# Shaping a minibinder against a Bacteroidota acyltransferase

Our target is an acyltransferase from Bacteroidota, and the sequence we have may be one domain of it.

Here is the target: MSNLSLKPGTSIRKFVDFFHFFYLSFANHVVSRIPSYFIRKVFYKYFYRMKIGKNTHLQMGIRVYAPWKIKIGSYCSIGHDCLLDGRRGISIGNNVDLAGHVQIFTLGHNLDDPGYKSEGSPVKIEDHASLFTGASILPGRTIAEGSVAALASVVTKDTEPWTIYAGNPAKKIRKRKIDHLTYLHNYRRFFH

The site is made mostly of loops, with some help from neighbouring strands, and it offers both hydrophobic side chains and polar groups. We approach it with a helical minibinder of 63 residues.

Here is the starting design: MSELLRQAKLILTDEEFRLFMEAYEAGGGDPDRARAYARRNAPDEVMLRFVNHQLFAVFSREQ

This is the structural model for those sequences.
């Protein structure tokens, strides 16, 4: 595959960089401030090519990076002022709840690399997970089905299903007492 | 009740939340007083650590 990369400092490269910067800046400074869930979702889904399932709502103030690498399933709630850094990929399943100020990181730097090279890995958040206000997810973590990150937790390792984590770094506190989504009765009630 | 306190109630057990609210109120906006209360009144180190982390989270956002 031929690489049509633009050389640094060319007029064409400068124009492309400016457009890209403006495109992202418009999402994060204009779209995020629109007080309509529907209008914001239309912009994120169709203008920014973020994959967003049905009945998923994104609140105001969200910051996105590489939104075309972000997929959010159905019945999700993305709280106000969340940071969704999709530069290495974010996959969010169904019925996931992110409270306010949740931060998902997929890119960072290796301090032990002499070139200070950017490194990163995708984040996966499985169905029914709940991340509470101020929780942060480090690059490459899988947040397992039904797991919980408590207030202000910093998740540095993959979580276990249906398990509550808290602290910085987050540690397992306990298994959740409920496994309700294994019962069709609760599923039917939500639809009836 | 503030949204942060509601979230803490969802995460904590009834016993943990009782300690959390007692410490939160005893602190009167001072995180050090709240943590001191929790240390005097927690039944074990695991509960103390968890409750104190949630108190920290709430006070950090209320500042």
């Amino acid at each position: 595959m031929s690489n049509l990369s633009l050389k640094p400092g060319t007029s064409i490269r400068k124009f492309v960089d400016f457009f890209h910067f403006f495109y992202l800046s418009f999402a994060n400074h204009v779209v995020s401030r629109i007080p309509s869930y529907f209008i914001r979702k239309v912009f994120y889904k169709y203008f920014y090519r973020m994959k967003i399932g049905k009945n998923t709502h994104l609140q105001m103030g969200i910051r996105v990076y590489a939104p075309w690498k972000i997929k959010i399933g159905s019945y999700c709630s993305i709280g106000h002022d969340c940071l969704l850094d999709g530069r290495r990929g974010i996959s969010i399943g169904n019925n996931v709840d992110l409270a306010g100020h949740v931060q998902i990181f997929t890119l960072g730097h290796n301090l032990d690399d002499p070139g200070y090279k950017s490194e990163g890995s995708p984040v996966k958040i499985e169905d029914h997970a709940s991340l509470f206000t101020g929780a942060s997810i480090l690059p490459g973590r899988t947040i397992a089905e039904g797991s919980v990150a408590a207030l202000a937790s910093v998740v540095t390792k993959d979580t276990e299903p249906w398990t509550i984590y808290a602290g910085n770094p987050a540690k397992k506190i306990r298994k959740r007492k409920i496994d309700h989504l294994t019962y069709l009765h609760n599923y039917r009630r939500f639809f009836h | 009740m503030s949204e942060l306190l509601r979230q803490a109630k969802l995460i904590l057990t009834d016993e943990e939340f009782r300690l959390f609210m007692e410490a939160y109120e005893a602190g009167g906006g001072d995180p050090d007083r709240a943590r001191a209360y929790a240390r005097r009144n927690a039944p074990d180190e695991v509960m103390l650590r968890f409750v104190n982390h949630q108190l920290f989270a709430v006070f950090s956002r209320e500042q």

On the binder's first helix, Leu4, Gln7, Leu10 and Ile11 lie across the target loops carrying Phe132, Thr133, Ala150 and Leu151. On its second helix, Glu16 pairs with target Arg174. Its fourth helix runs from target Ala166 and Ile173, past Leu151, to His101.

All the structures and binding effects we discuss are computed rather than measured. In each round, a script makes replacements in the best design so far, which we call the parent sequence.

## Around target Gly167 and Leu151, and the outskirts

We begin with H53N+F56K, on the fourth helix. Against the target, this form is predicted to perform better than the parent sequence. Binder His53 rests against target Gly167, whereas the smaller Asn53 only grazes it. Position 56 has no lasting contact either way, though lysine generally suits an exposed surface better than phenylalanine. The contacts don't explain the gain, and we carry both replacements forward.

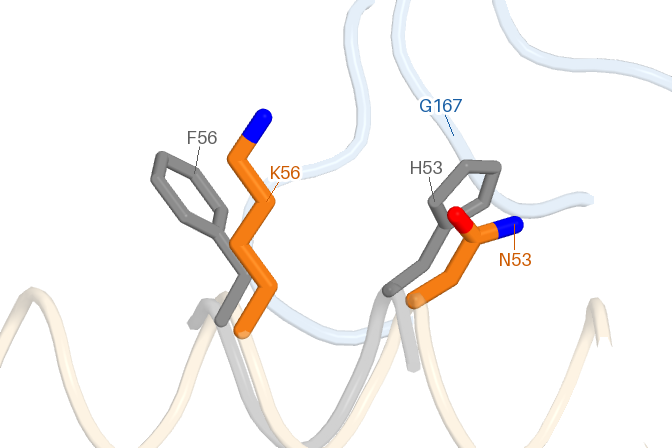
H53N+F56K is shown near target Gly167, with old side chains in gray, new ones in orange and the target in blue. Each close-up shows one of several predicted models, with close polar atoms joined by dashes; the description keeps to bonds found in a majority of the models.

Round two is A8V, on the first helix. Modelled engagement of the target intensifies. Binder Ala8 hardly reaches target Leu151, but valine, with two more methyl groups, settles against it. Binder Gln7 gives up its own contact with that leucine, so the hydrophobic pairing is presumably worth the trade. Val8 stays.

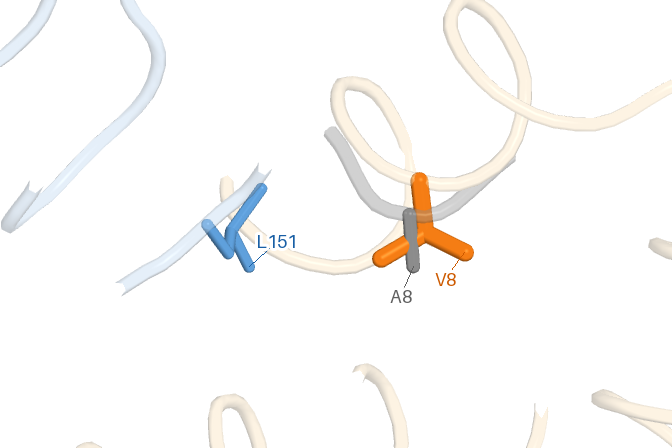
A8V is shown beside target Leu151.

Round three, N52A+S60R, seems to enhance predicted affinity. Both positions are on the fourth helix, and neither touches the target consistently before or after. Alanine and arginine favor helices more than asparagine and serine do, so a steadier helix is one guess, but the contacts offer no explanation. Both join the parent sequence.

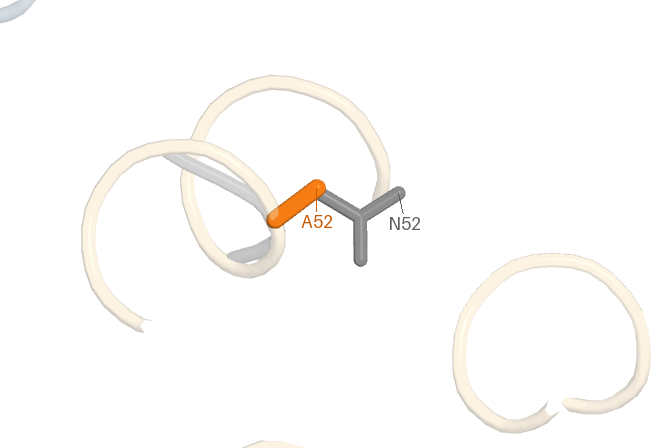
N52A is shown with no target residue near enough to draw.

## Target Phe132, Thr133 and the neighbouring strands

Round four brings Q7Y+L12K. This form is expected to perform far worse than the parent sequence. Binder Gln7 lies against target Phe132 and hydrogen-bonds to Thr133, including its backbone, while binder Leu12, in a loop, just brushes target Arg174. The variant cannot be placed reliably on the target. Losing the glutamine's amide is a plausible cause, although a lysine near an arginine could also be unwelcome.

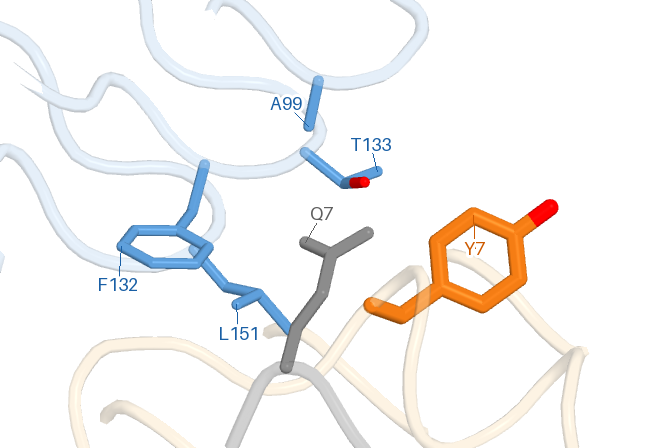
Q7Y, overlaid on the parent's pose, is shown with target Ala99, Phe132, Thr133 and Leu151.

In round five we have Q7I+E16T. Computed engagement wanes sharply, and no trustworthy binding arrangement emerges. Isoleucine cannot reproduce the glutamine's hydrogen bonds to target Thr133, and threonine lacks the charge for a salt bridge with target Arg174. Either loss might be responsible, and we keep neither replacement.

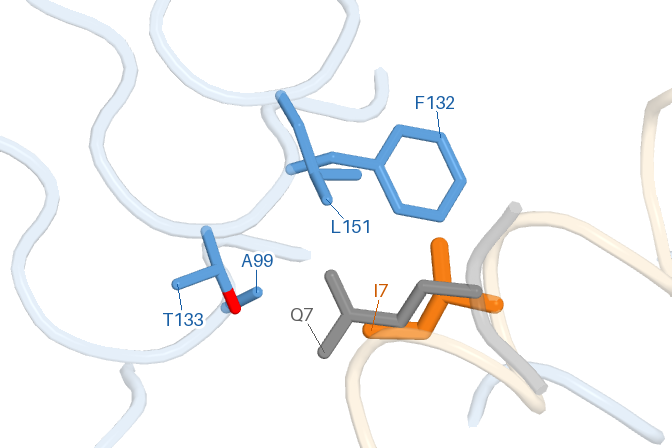
Q7I, overlaid on the parent's pose, is shown with target Ala99, Phe132, Thr133 and Leu151.

Round six, L10F+F50Y, appears to diminish predicted affinity greatly. In the parent sequence, Leu10 leans on target Phe132, and Phe50 covers target Ala166 and Ile173. The variant's position on the target is uncertain. Extra bulk at 10 or a hydroxyl at 50 might disturb these hydrophobic fits, but we cannot say which. The pair is dropped.

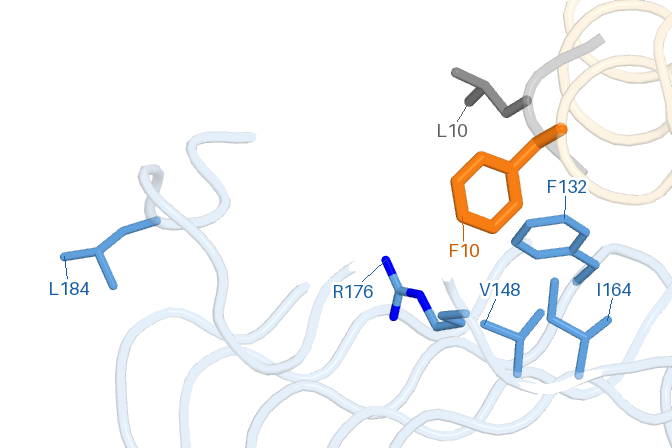
L10F is shown among target Phe132, Val148, Ile164, Arg176 and Leu184.

Round seven is F50A alone. Against the target, it is predicted to do far worse than the parent sequence, again without a dependable placement. A methyl group cannot span target Ala166 and Ile173 as a phenyl ring does. Because this is a single replacement, we can infer that the ring matters, and Phe50 remains.

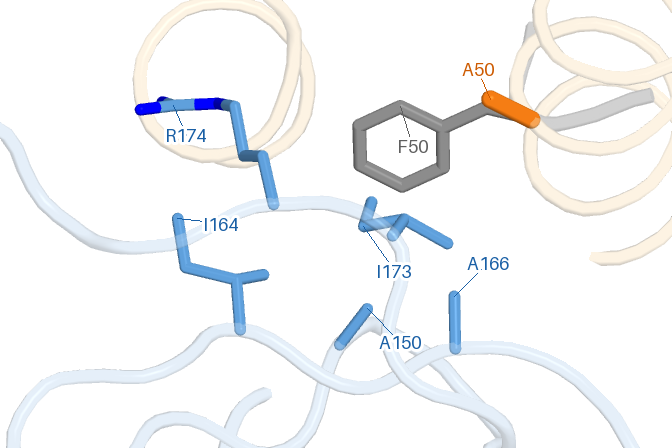
F50A is shown with target Ala150, Ile164, Ala166, Ile173 and Arg174.

## The edge at target His101

Round eight makes A57I+R61Q, both on the fourth helix. Modelled engagement weakens. Binder Ile57 keeps the alanine's contact with target Leu151 and adds Ala152, and binder Gln7 touches Leu151 again. However, Arg61 in the parent sequence lies along target His101 and Thr133, and the shorter Gln61 holds on to neither. That loss may outweigh the additions, or isoleucine may crowd its surroundings. We leave both behind.

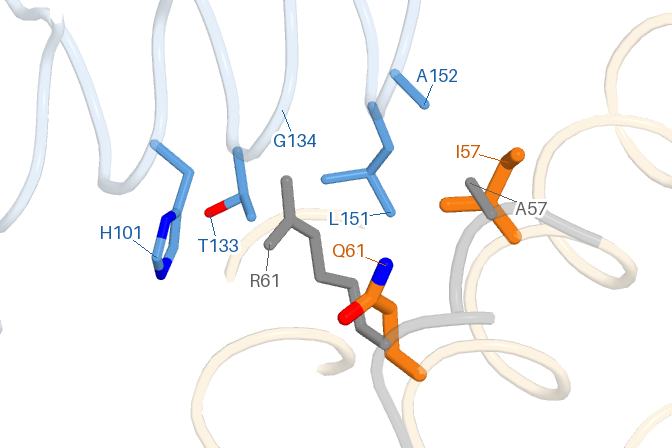
A57I+R61Q is shown with target His101, Thr133, Gly134, Leu151 and Ala152.

Round nine, R61F, seems to raise computed affinity. Binder Phe61 preserves the contacts with target His101 and Thr133 and extends to Gly134. Glycine leaves its backbone accessible, and a flat ring probably covers such a surface better than a flexible, charged chain. Phe61 enters the parent sequence.

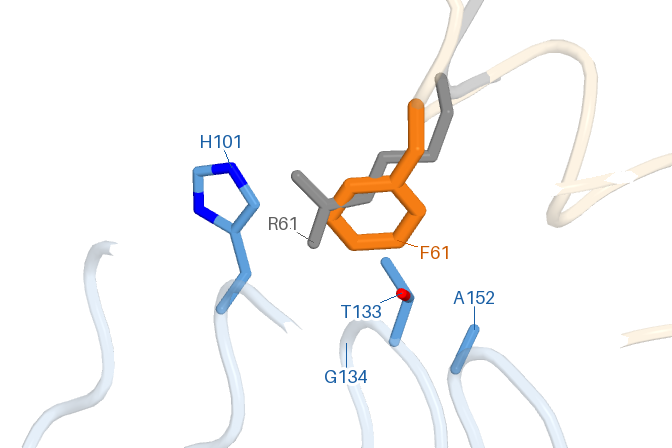
R61F is shown with target His101, Thr133, Gly134 and Ala152.

Round ten is F61Y. This form is predicted to perform on a par with the parent sequence. Tyrosine meets the same target residues, His101, Thr133 and Gly134, which suggests that the ring does the work and the hydroxyl is simply tolerated. We continue with Phe61.

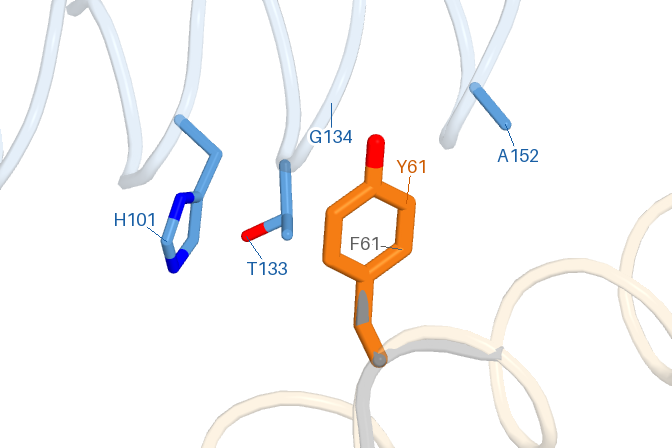
F61Y is shown with target His101, Thr133, Gly134 and Ala152.

## From target Arg174 to the Leu151 loop

Round eleven combines E16D+F50E. Predicted engagement falls steeply. Binder Asp16 loses the salt bridge to target Arg174, while Glu50 retains target Ile173 but not Ala166, and brings a charge to a hydrophobic patch. Elsewhere, binder Gln54 loses its hydrogen bond to the backbone of target Leu151. Binder Gln7 regains contact with that leucine, and the backbone of binder Leu10 hydrogen-bonds to target Arg174, evidently without making up the difference. Neither replacement is kept.

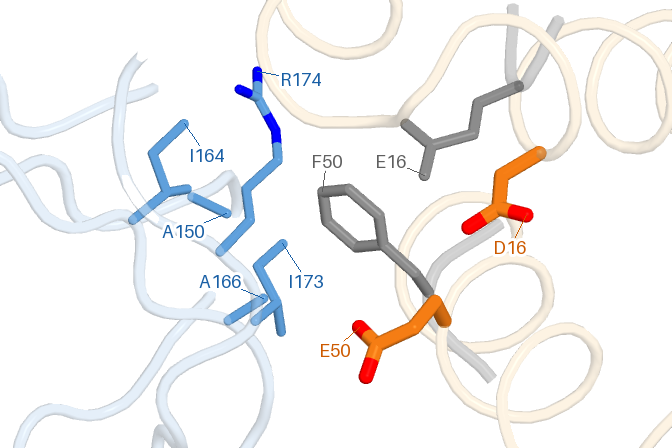
E16D+F50E is shown with target Ala150, Ile164, Ala166, Ile173 and Arg174.

Round twelve, Q54L, appears to cut modelled affinity severely. Binder Gln54, on the fourth helix, both touches target Leu151 and hydrogen-bonds to its backbone. You might expect one leucine to welcome another, yet Leu54 makes no sustained contact with the target. The amide probably holds this side chain in place while satisfying a polar backbone group, so Gln54 stays.

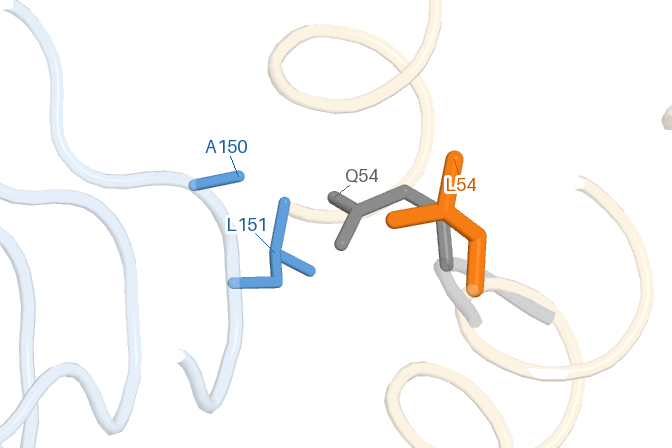
Q54L is shown beside target Ala150 and Leu151.

For round thirteen we have Q7W+I11V, on the first helix. This form is expected to fare far worse than the parent sequence. Binder Ile11 normally nestles against target Phe132 and Ala150, with its backbone hydrogen-bonded to Arg174. Valine offers less hydrophobic surface there, and tryptophan at 7 puts a large ring where the amide meets target Thr133. With no reliable complex to inspect, both remain suspects, and both are discarded.

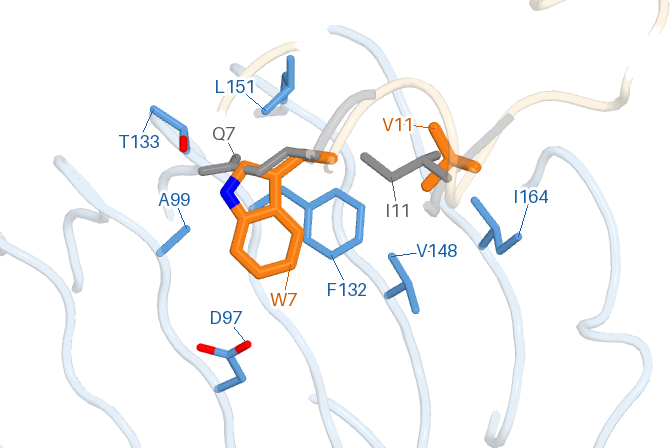
Q7W+I11V is shown with target residues including Phe132, Thr133, Leu151 and Ile164.

Round fourteen introduces E16F+A57F. Computed engagement wanes dramatically, and the binder's placement becomes doubtful. Phenylalanine at 16 cannot form the salt bridge with target Arg174. At 57, a ring may be too large for the space alanine occupies against target Leu151. We cannot separate these effects, and the parent sequence stands.

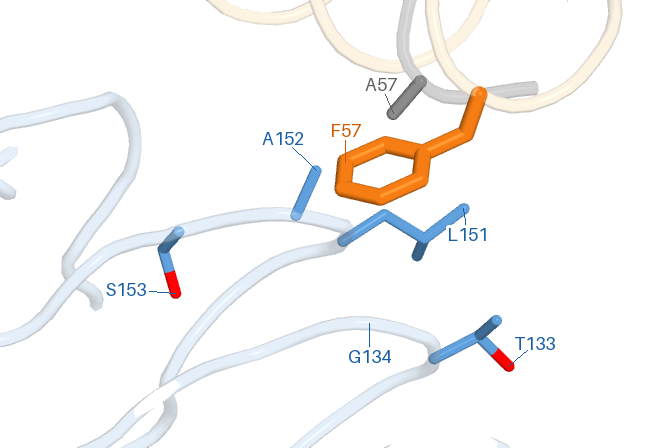
A57F, overlaid on the parent's pose, is shown with target Thr133, Gly134, Leu151, Ala152 and Ser153.

Round fifteen, E16D by itself, seems to reduce predicted affinity greatly. Aspartate has the same charge as glutamate but is one methylene shorter, and the salt bridge to target Arg174 disappears. Binder Ile11 picks up target Ile164, while target Leu151 loses both its contact with binder Val8 and its hydrogen bond with binder Gln54. Glutamate's reach may therefore help position the whole binder. This replacement alone could account for a drop like that in round eleven, and we retain Glu16.

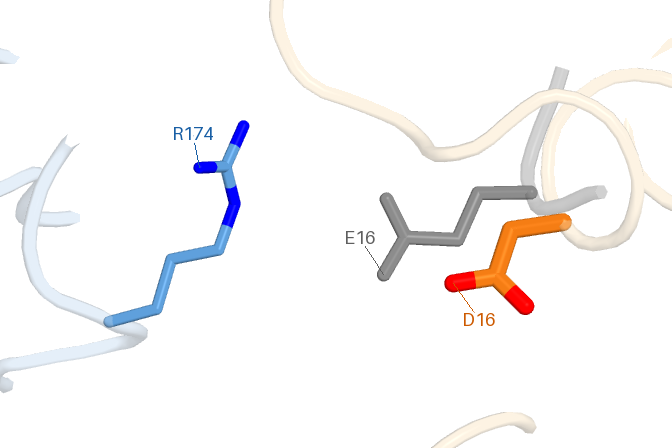
E16D is shown with target Arg174.

Round sixteen is I11W+Q54Y. Against the target, this form is predicted to perform far worse than the parent sequence, and we cannot tell with confidence where it sits. Tryptophan may overfill the isoleucine's place by target Phe132 and Ala150. Tyrosine is unlikely to reproduce the glutamine's hydrogen bond to the backbone of target Leu151. Neither is adopted.

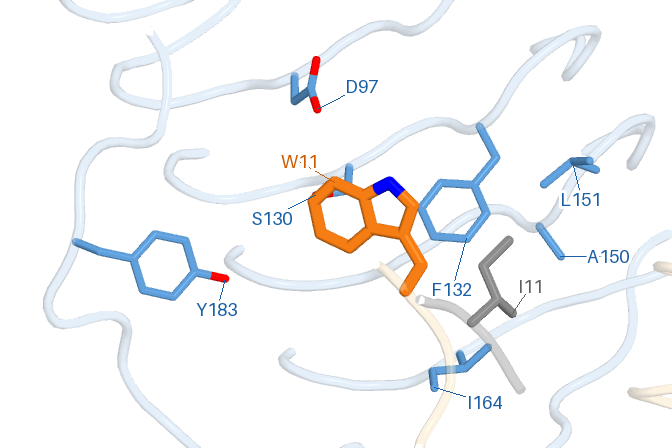
I11W is shown with target residues including Phe132, Ala150, Leu151 and Ile164.

## The interface as a whole

The best design overall comes from round nine and carries A8V+N52A+H53N+F56K+S60R+R61F. It is predicted to be far better than the starting design, and its interface is modelled with confidence.

Here is its sequence: MSELLRQVKLILTDEEFRLFMEAYEAGGGDPDRARAYARRNAPDEVMLRFVANQLKAVFRFEQ

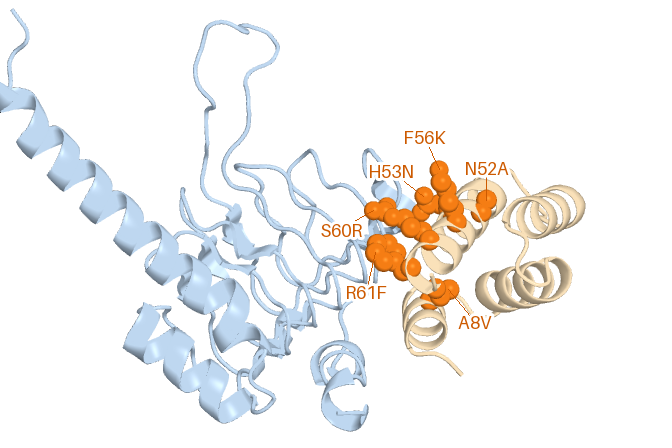
The whole final complex is shown with the target in pale blue, the binder in pale orange and side chains that differ from the start as orange spheres.

So what does this target want? The predictions favor precisely placed polar side chains: glutamate at binder position 16 to reach target Arg174, glutamine at 54 for the backbone of target Leu151, and glutamine at 7 for target Thr133. Single replacements support the first two, while the case for Gln7 rests on paired ones.

Around these, the predictions favor fitted hydrophobic side chains: phenylalanine at 50 over target Ala166 and Ile173, valine at 8 against target Leu151, and phenylalanine or tyrosine at 61 across target His101, Thr133 and Gly134. Binder Leu4, Leu10, Ile11 and Ala57 complete the surface, though none is tested alone.

They argue against shortening Glu16, making Gln54 hydrophobic or removing the ring of Phe50, and, more tentatively, against putting bulky aromatics at binder positions 7, 10, 11 and 57.